Researcher: The target is a type II toxin-antitoxin system PemK/MazF family toxin from Betaproteobacteria.

Target sequence: MSRTWPTPAVGDIVWCRFPELPDLQPGPKPRPALVIGVETRSDGVNVPVAYGTSQRVDQLLAGEFSITRNFHAQAFLLAGLAEDTKFNLGEVVELPWQDRYFGVPPRPKHGQTPKLGTLHASVYQAAAAAHD

Starting minibinder: MEELERIFRRFLRSLKDEISEEDYREAERELEEALAVKDEKERLEALLDWLVEFNEKHPGTEEKIPPVFMAYLQYMQ

Modeller: The structures and the changes in binding all come from a computational model of the interface, and none is measured.

Researcher: The first round changes the binder's Glu62 to Trp. In helix 4, the glutamate rests against the target's Leu78 and His120. What happens?

Modeller: The edit is predicted to be harmless but no real help, so the starting design remains the parent. Trp62 keeps Leu78 and trades His120 for Thr118, apparently an even exchange.

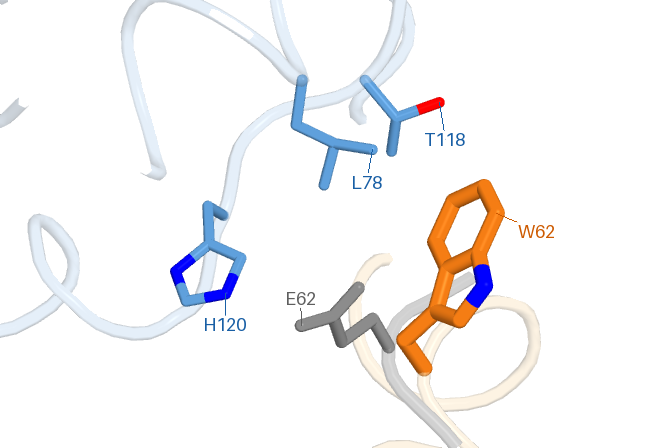
Glu62 to Trp beside Leu78, Thr118 and His120, with the old side chain gray, the new one orange and target residues blue. Only one of the repeated predictions is pictured each time, with dashes for its possible hydrogen bonds; the text follows the consensus of the predictions, so the two can differ.

Researcher: What about Ile65 to Lys? This helix 4 isoleucine lies against the target's Tyr124.

Modeller: The modelled interaction gets much weaker, and the binder has no reliable placement. A charged side chain is probably a poor substitute for a hydrocarbon against that aromatic ring.

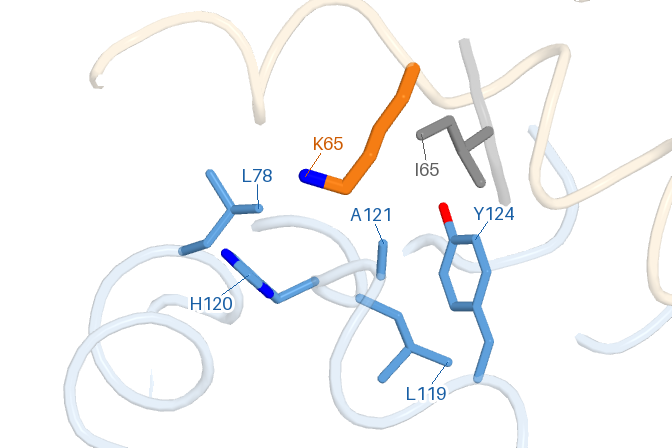
Ile65 to Lys, with target residues including Ala121 and Tyr124.

Researcher: Back at the binder position touching Leu78 and His120, how does Glu62 to Lys fare?

Modeller: The predicted effect is negative, and the pose becomes uncertain. Since neutral tryptophan is tolerated, gaining a positive charge may matter more than losing the negative one.

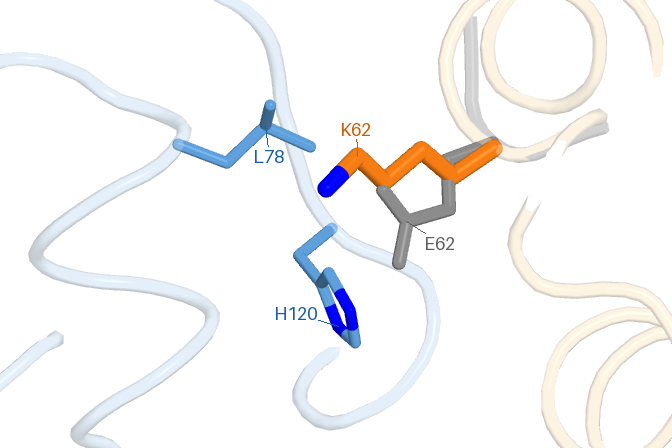
Glu62 to Lys beside the target's Leu78 and His120.

Researcher: In helix 3, Leu51 also contacts the target's Tyr124. Suppose we change Leu51 to Trp.

Modeller: That is predicted to be very damaging. No trustworthy complex emerges, perhaps because the double ring needs more room than there is beside the tyrosine.

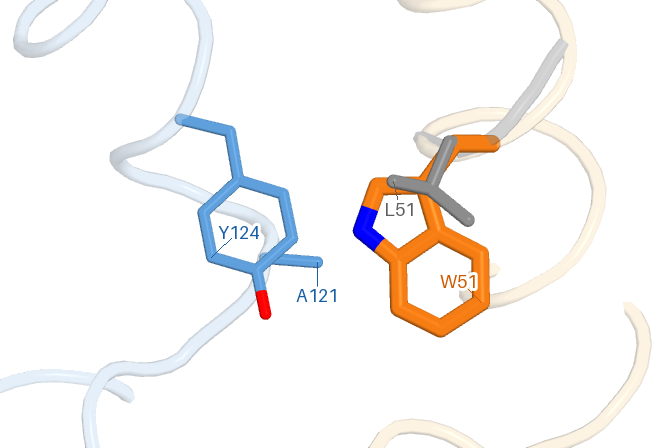
Leu51 to Trp, overlaid on the parent's pose near the target's Ala121 and Tyr124.

Researcher: Next is Leu73 to Thr, where helix 4 meets the target's Ala128 and His131.

Modeller: The modelled interaction weakens, and the binder's position is in doubt. Threonine is shorter and more polar, so it likely covers less of the target's helix.

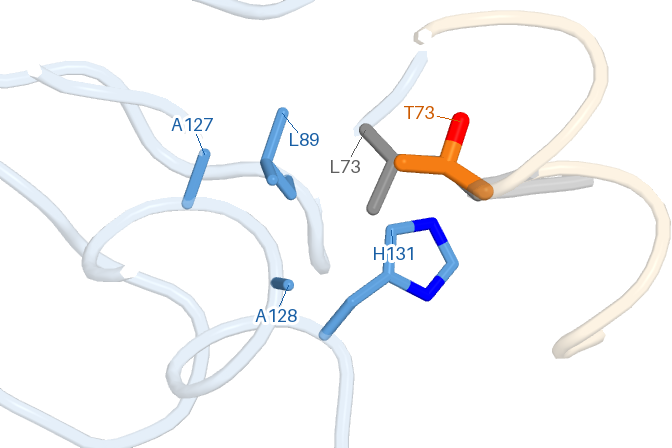
Leu73 to Thr, with target residues including Ala128 and His131.

Researcher: Phe69, in the same binder helix, sits against the target's Leu119, Tyr124 and Ala127. What does Phe69 to Ile do?

Modeller: Its predicted effect is strongly negative, with no dependable pose. Isoleucine is still hydrophobic, but it may lack the reach and flat face needed to span those residues.

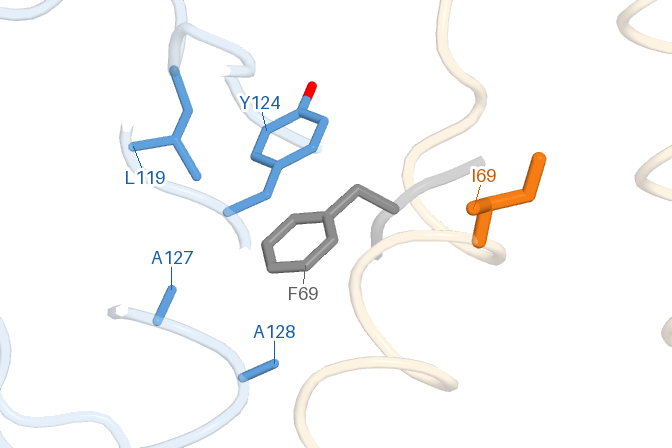
Phe69 to Ile, overlaid on the parent's pose among the target's Leu119, Tyr124, Ala127 and Ala128.

Researcher: And Gln77 to Ile? The binder's terminal residue only grazes the target's His131.

Modeller: It is predicted to be harmful, and the docking is unclear. So faint a contact doesn't explain the loss, though an exposed chain end may prefer a polar residue.

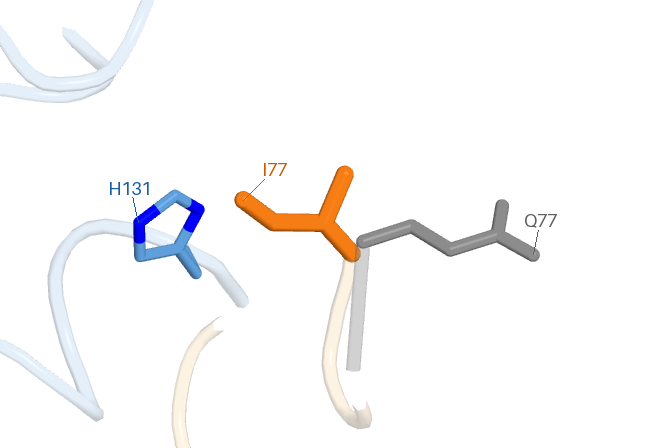
Gln77 to Ile near the target's His131.

Researcher: Asn55 in helix 3 touches the target's Ala121. How about Asn55 to Leu?

Modeller: The modelled interaction becomes far weaker, leaving no convincing arrangement. Leucine is only a little larger but cannot form side-chain hydrogen bonds, which suggests that polarity matters here.

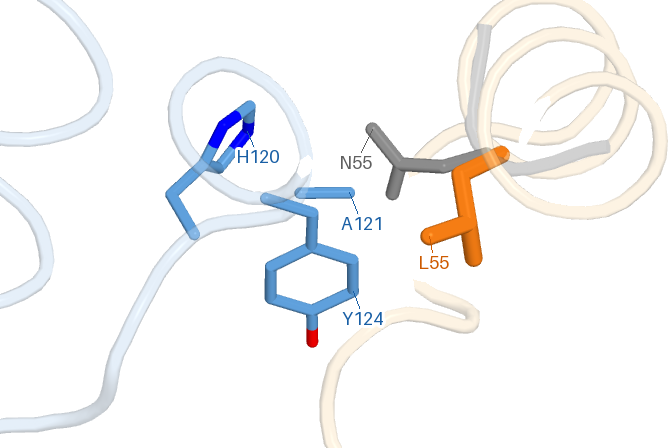
Asn55 to Leu, overlaid on the parent's pose near the target's His120, Ala121 and Tyr124.

Researcher: This round takes Tyr72 to Arg. The tyrosine, in helix 4, just brushes the target's Ala128.

Modeller: The edit is predicted to be highly damaging, and the complex is poorly defined. The original contact is too slight to account for that. The ring might instead support the binder's own fold.

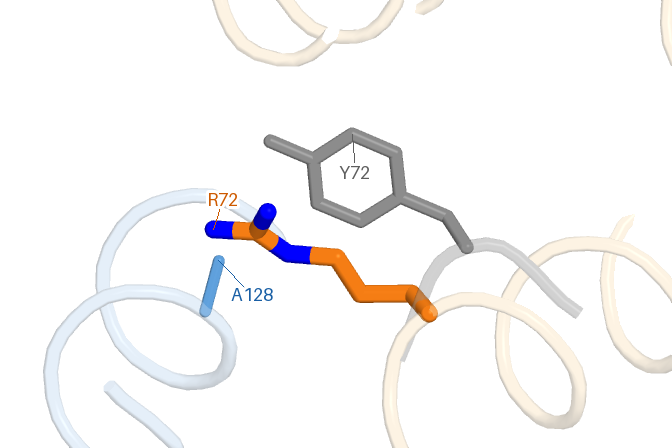
Tyr72 to Arg, overlaid on the parent's pose near the target's Ala128.

Researcher: What of Phe69 to Leu, again facing the target's Leu119, Tyr124 and Ala127?

Modeller: The predicted effect is sharply negative, without a credible pose. Leucine branches differently from isoleucine yet fares similarly, so the missing ring is the likelier cause.

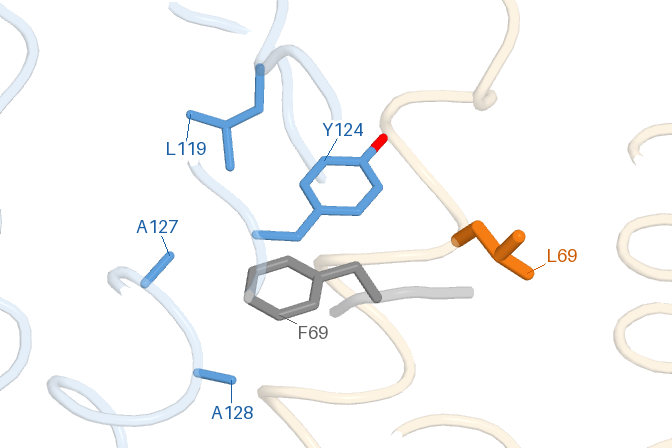
Phe69 to Leu among the target's Leu119, Tyr124, Ala127 and Ala128.

Researcher: Now Ile65 to Glu, returning to the binder residue against Tyr124.

Modeller: This is predicted to be harmful, and the placement is unreliable. Both charges do worse than isoleucine, which points to a need for nonpolar packing.

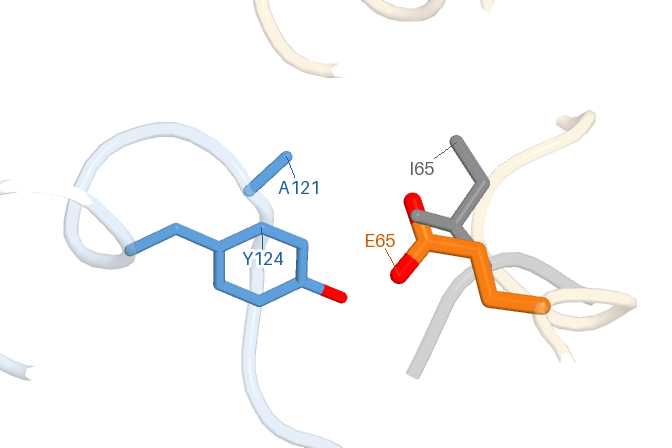
Ile65 to Glu, overlaid on the parent's pose near the target's Ala121 and Tyr124.

Researcher: Leu48 in helix 3 leans on the target's Gln125. What follows from Leu48 to Met?

Modeller: The modelled interaction gets weaker, and the pose is unsettled. Methionine is similarly hydrophobic but unbranched and flexible, so leucine's compact shape may be what fits.

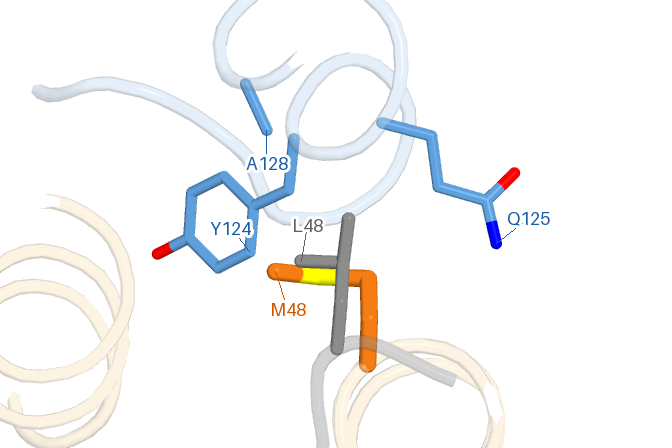
Leu48 to Met near the target's Tyr124, Gln125 and Ala128.

Researcher: Pro66 sits in helix 4, touching the target's Gly11 and Thr118. How does Pro66 to Tyr turn out?

Modeller: It is predicted to be damaging, with no clear docking. Packing against a glycine means lying close to the target's backbone, where a large ring may not fit.

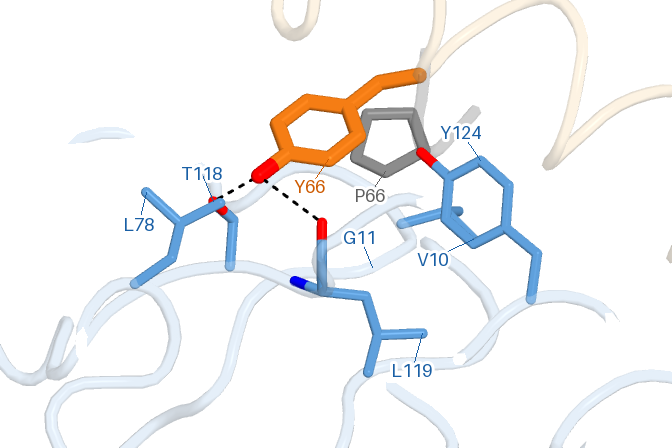
Pro66 to Tyr, with target residues including Val10, Gly11 and Thr118.

Researcher: Take Asn55 to Asp, at the binder's contact with Ala121.

Modeller: That is predicted to be tolerated, about level with the parent, which stays unchanged. Asp55 still touches Ala121. Set beside the leucine result, this suggests a small polar residue suits the spot, neutral or acidic.

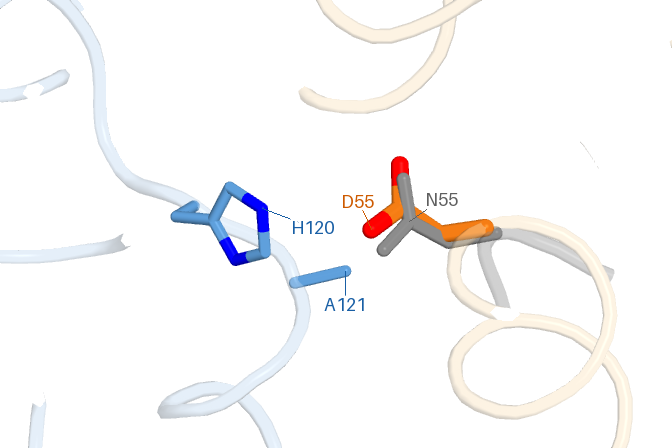
Asn55 to Asp beside the target's His120 and Ala121.

Researcher: And Pro66 to Val, replacing the proline that meets the target's Gly11 and Thr118?

Modeller: The modelled interaction gets much stronger, and this design becomes the parent. Val66 keeps Gly11, loses Thr118, and makes a hydrogen bond through its backbone to the target's Tyr124. Valine probably fits where tyrosine is too bulky, while freeing the backbone from proline's ring. Removing proline is evidently not enough by itself.

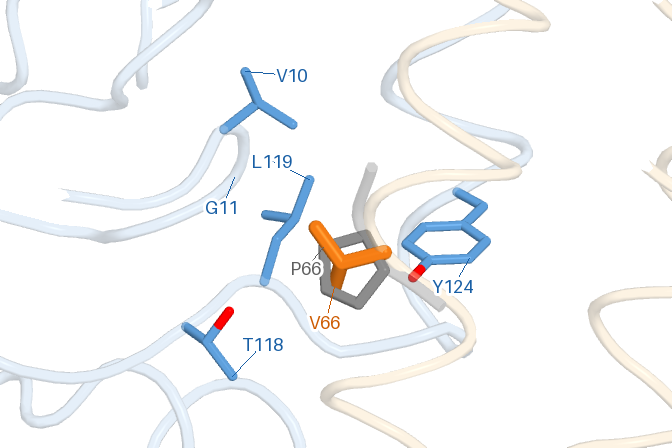
Pro66 to Val, with target residues including Val10, Gly11, Thr118 and Tyr124.

Researcher: With Val66 carried forward, we change Phe69 to Trp. The phenylalanine contacts the target's Leu119, Tyr124 and Ala127.

Modeller: The predicted effect is severely negative, and the binder finds no definite position. Tryptophan is aromatic but probably too large. With the smaller replacements also losing, the site seems closely matched to phenylalanine.

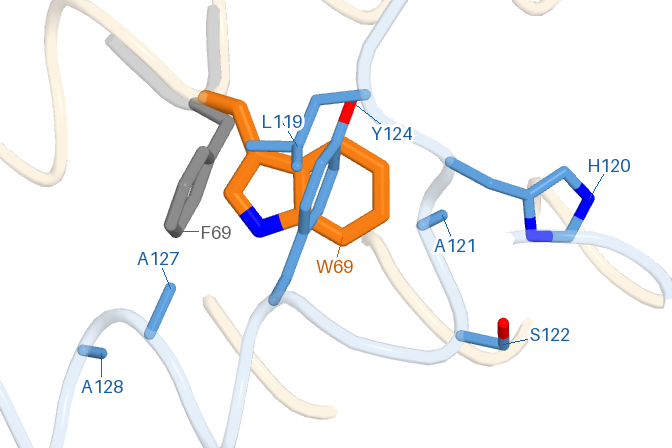
Phe69 to Trp, overlaid on the parent's pose, with target residues including Leu119, Tyr124 and Ala127.

Researcher: What does Leu73 to Thr do in this parent? The leucine still lies on the target's Ala128 and His131.

Modeller: Here it is predicted to be very harmful. Thr73 loses Ala128 and hardly reaches His131. Elsewhere, the binder's Phe69 picks up Ala128, while its Met70 loses the target's Gly11. The shorter side chain seems to leave a gap that this rearrangement cannot make up for.

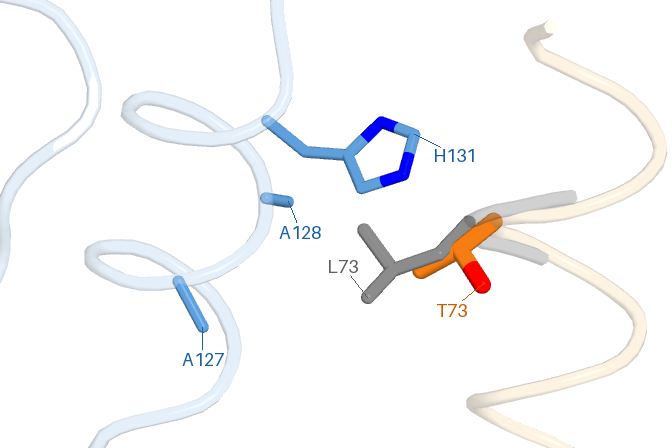
Leu73 to Thr beside the target's Ala127, Ala128 and His131.

Researcher: Next, Leu48 to Tyr, where helix 3 rests on the target's Gln125.

Modeller: The modelled interaction weakens greatly, and no pose can be trusted. Like methionine, tyrosine extends farther than leucine, and it may crowd the target's helix.

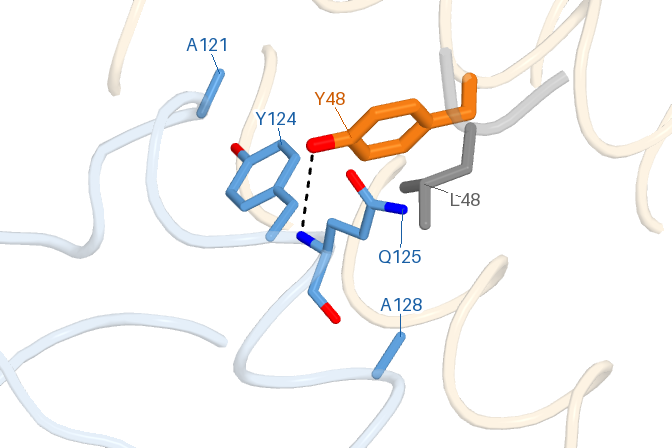
Leu48 to Tyr near the target's Ala121, Tyr124, Gln125 and Ala128.

Researcher: In the parent, Met70 of helix 4 touches the target's Val10, Gly11 and Ile36. What about Met70 to Phe?

Modeller: The edit is predicted to be advantageous and is kept. Phe70 retains those contacts and adds the target's Leu119, so the broad ring likely fills this hydrophobic patch better. The binder's Phe69 also gains Ala128, while Val66 shifts from Gly11 to Val10 and loses its hydrogen bond to Tyr124. That bond therefore seems dispensable.

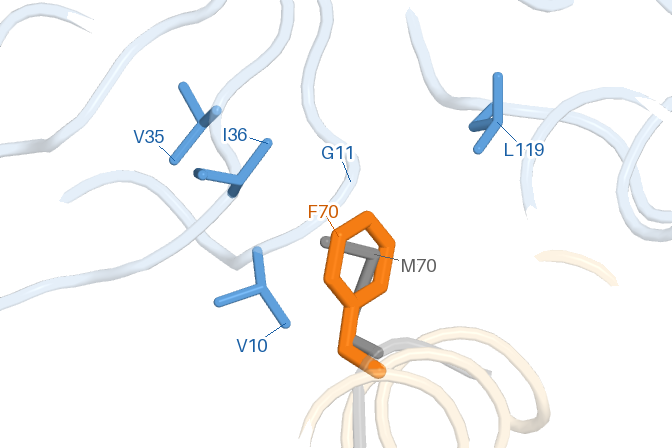
Met70 to Phe among the target's Val10, Gly11, Val35, Ile36 and Leu119.

Researcher: Which design comes out best overall?

Modeller: The one combining Pro66 to Val with Met70 to Phe. It is predicted to bind far better than the starting design, and its interface is modelled with confidence.

Final sequence: MEELERIFRRFLRSLKDEISEEDYREAERELEEALAVKDEKERLEALLDWLVEFNEKHPGTEEKIVPVFFAYLQYMQ

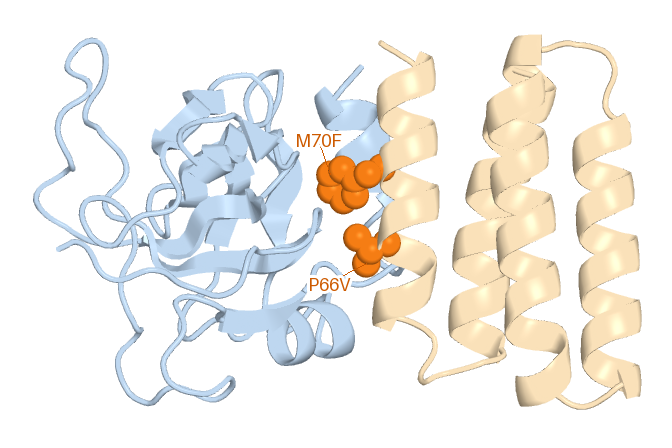
The final complex, with the target pale blue, the binder pale orange and the changed side chains, Val66 and Phe70, as orange spheres.

Researcher: So what does this target want from a binder?

Modeller: The predictions favor a closely fitted hydrophobic face on helix 4. That means compact Val66 against the target's Val10, and aromatic Phe70 over Val10, Gly11, Ile36 and Leu119. Phe69 spans the target's Leu119, Tyr124, Ala127 and Ala128, nonpolar Ile65 meets Ala121 and Tyr124, and Leu73 covers Ala128 and His131. From helix 3, they favor leucines at 48 and 51, against the target's Gln125 and Tyr124 respectively.

Around that core, position 55 suits a small polar residue, and in the final model Asn55 hydrogen-bonds to the target's His120. The binder's Asp49 hydrogen-bonds to Gln125, its Val52 touches Tyr124 and Gln125, and its Glu63 forms a salt bridge with Lys115, though no round tests those three.

The predictions argue against large rings at binder positions 48, 51 and 66, either charge at 65, lysine at 62, leucine at 55, threonine at 73, and making Phe69 smaller or larger. Even methionine at 48 is disfavored. They also favor keeping Tyr72 and Gln77, whose light starting contacts understate the predicted cost of replacing them.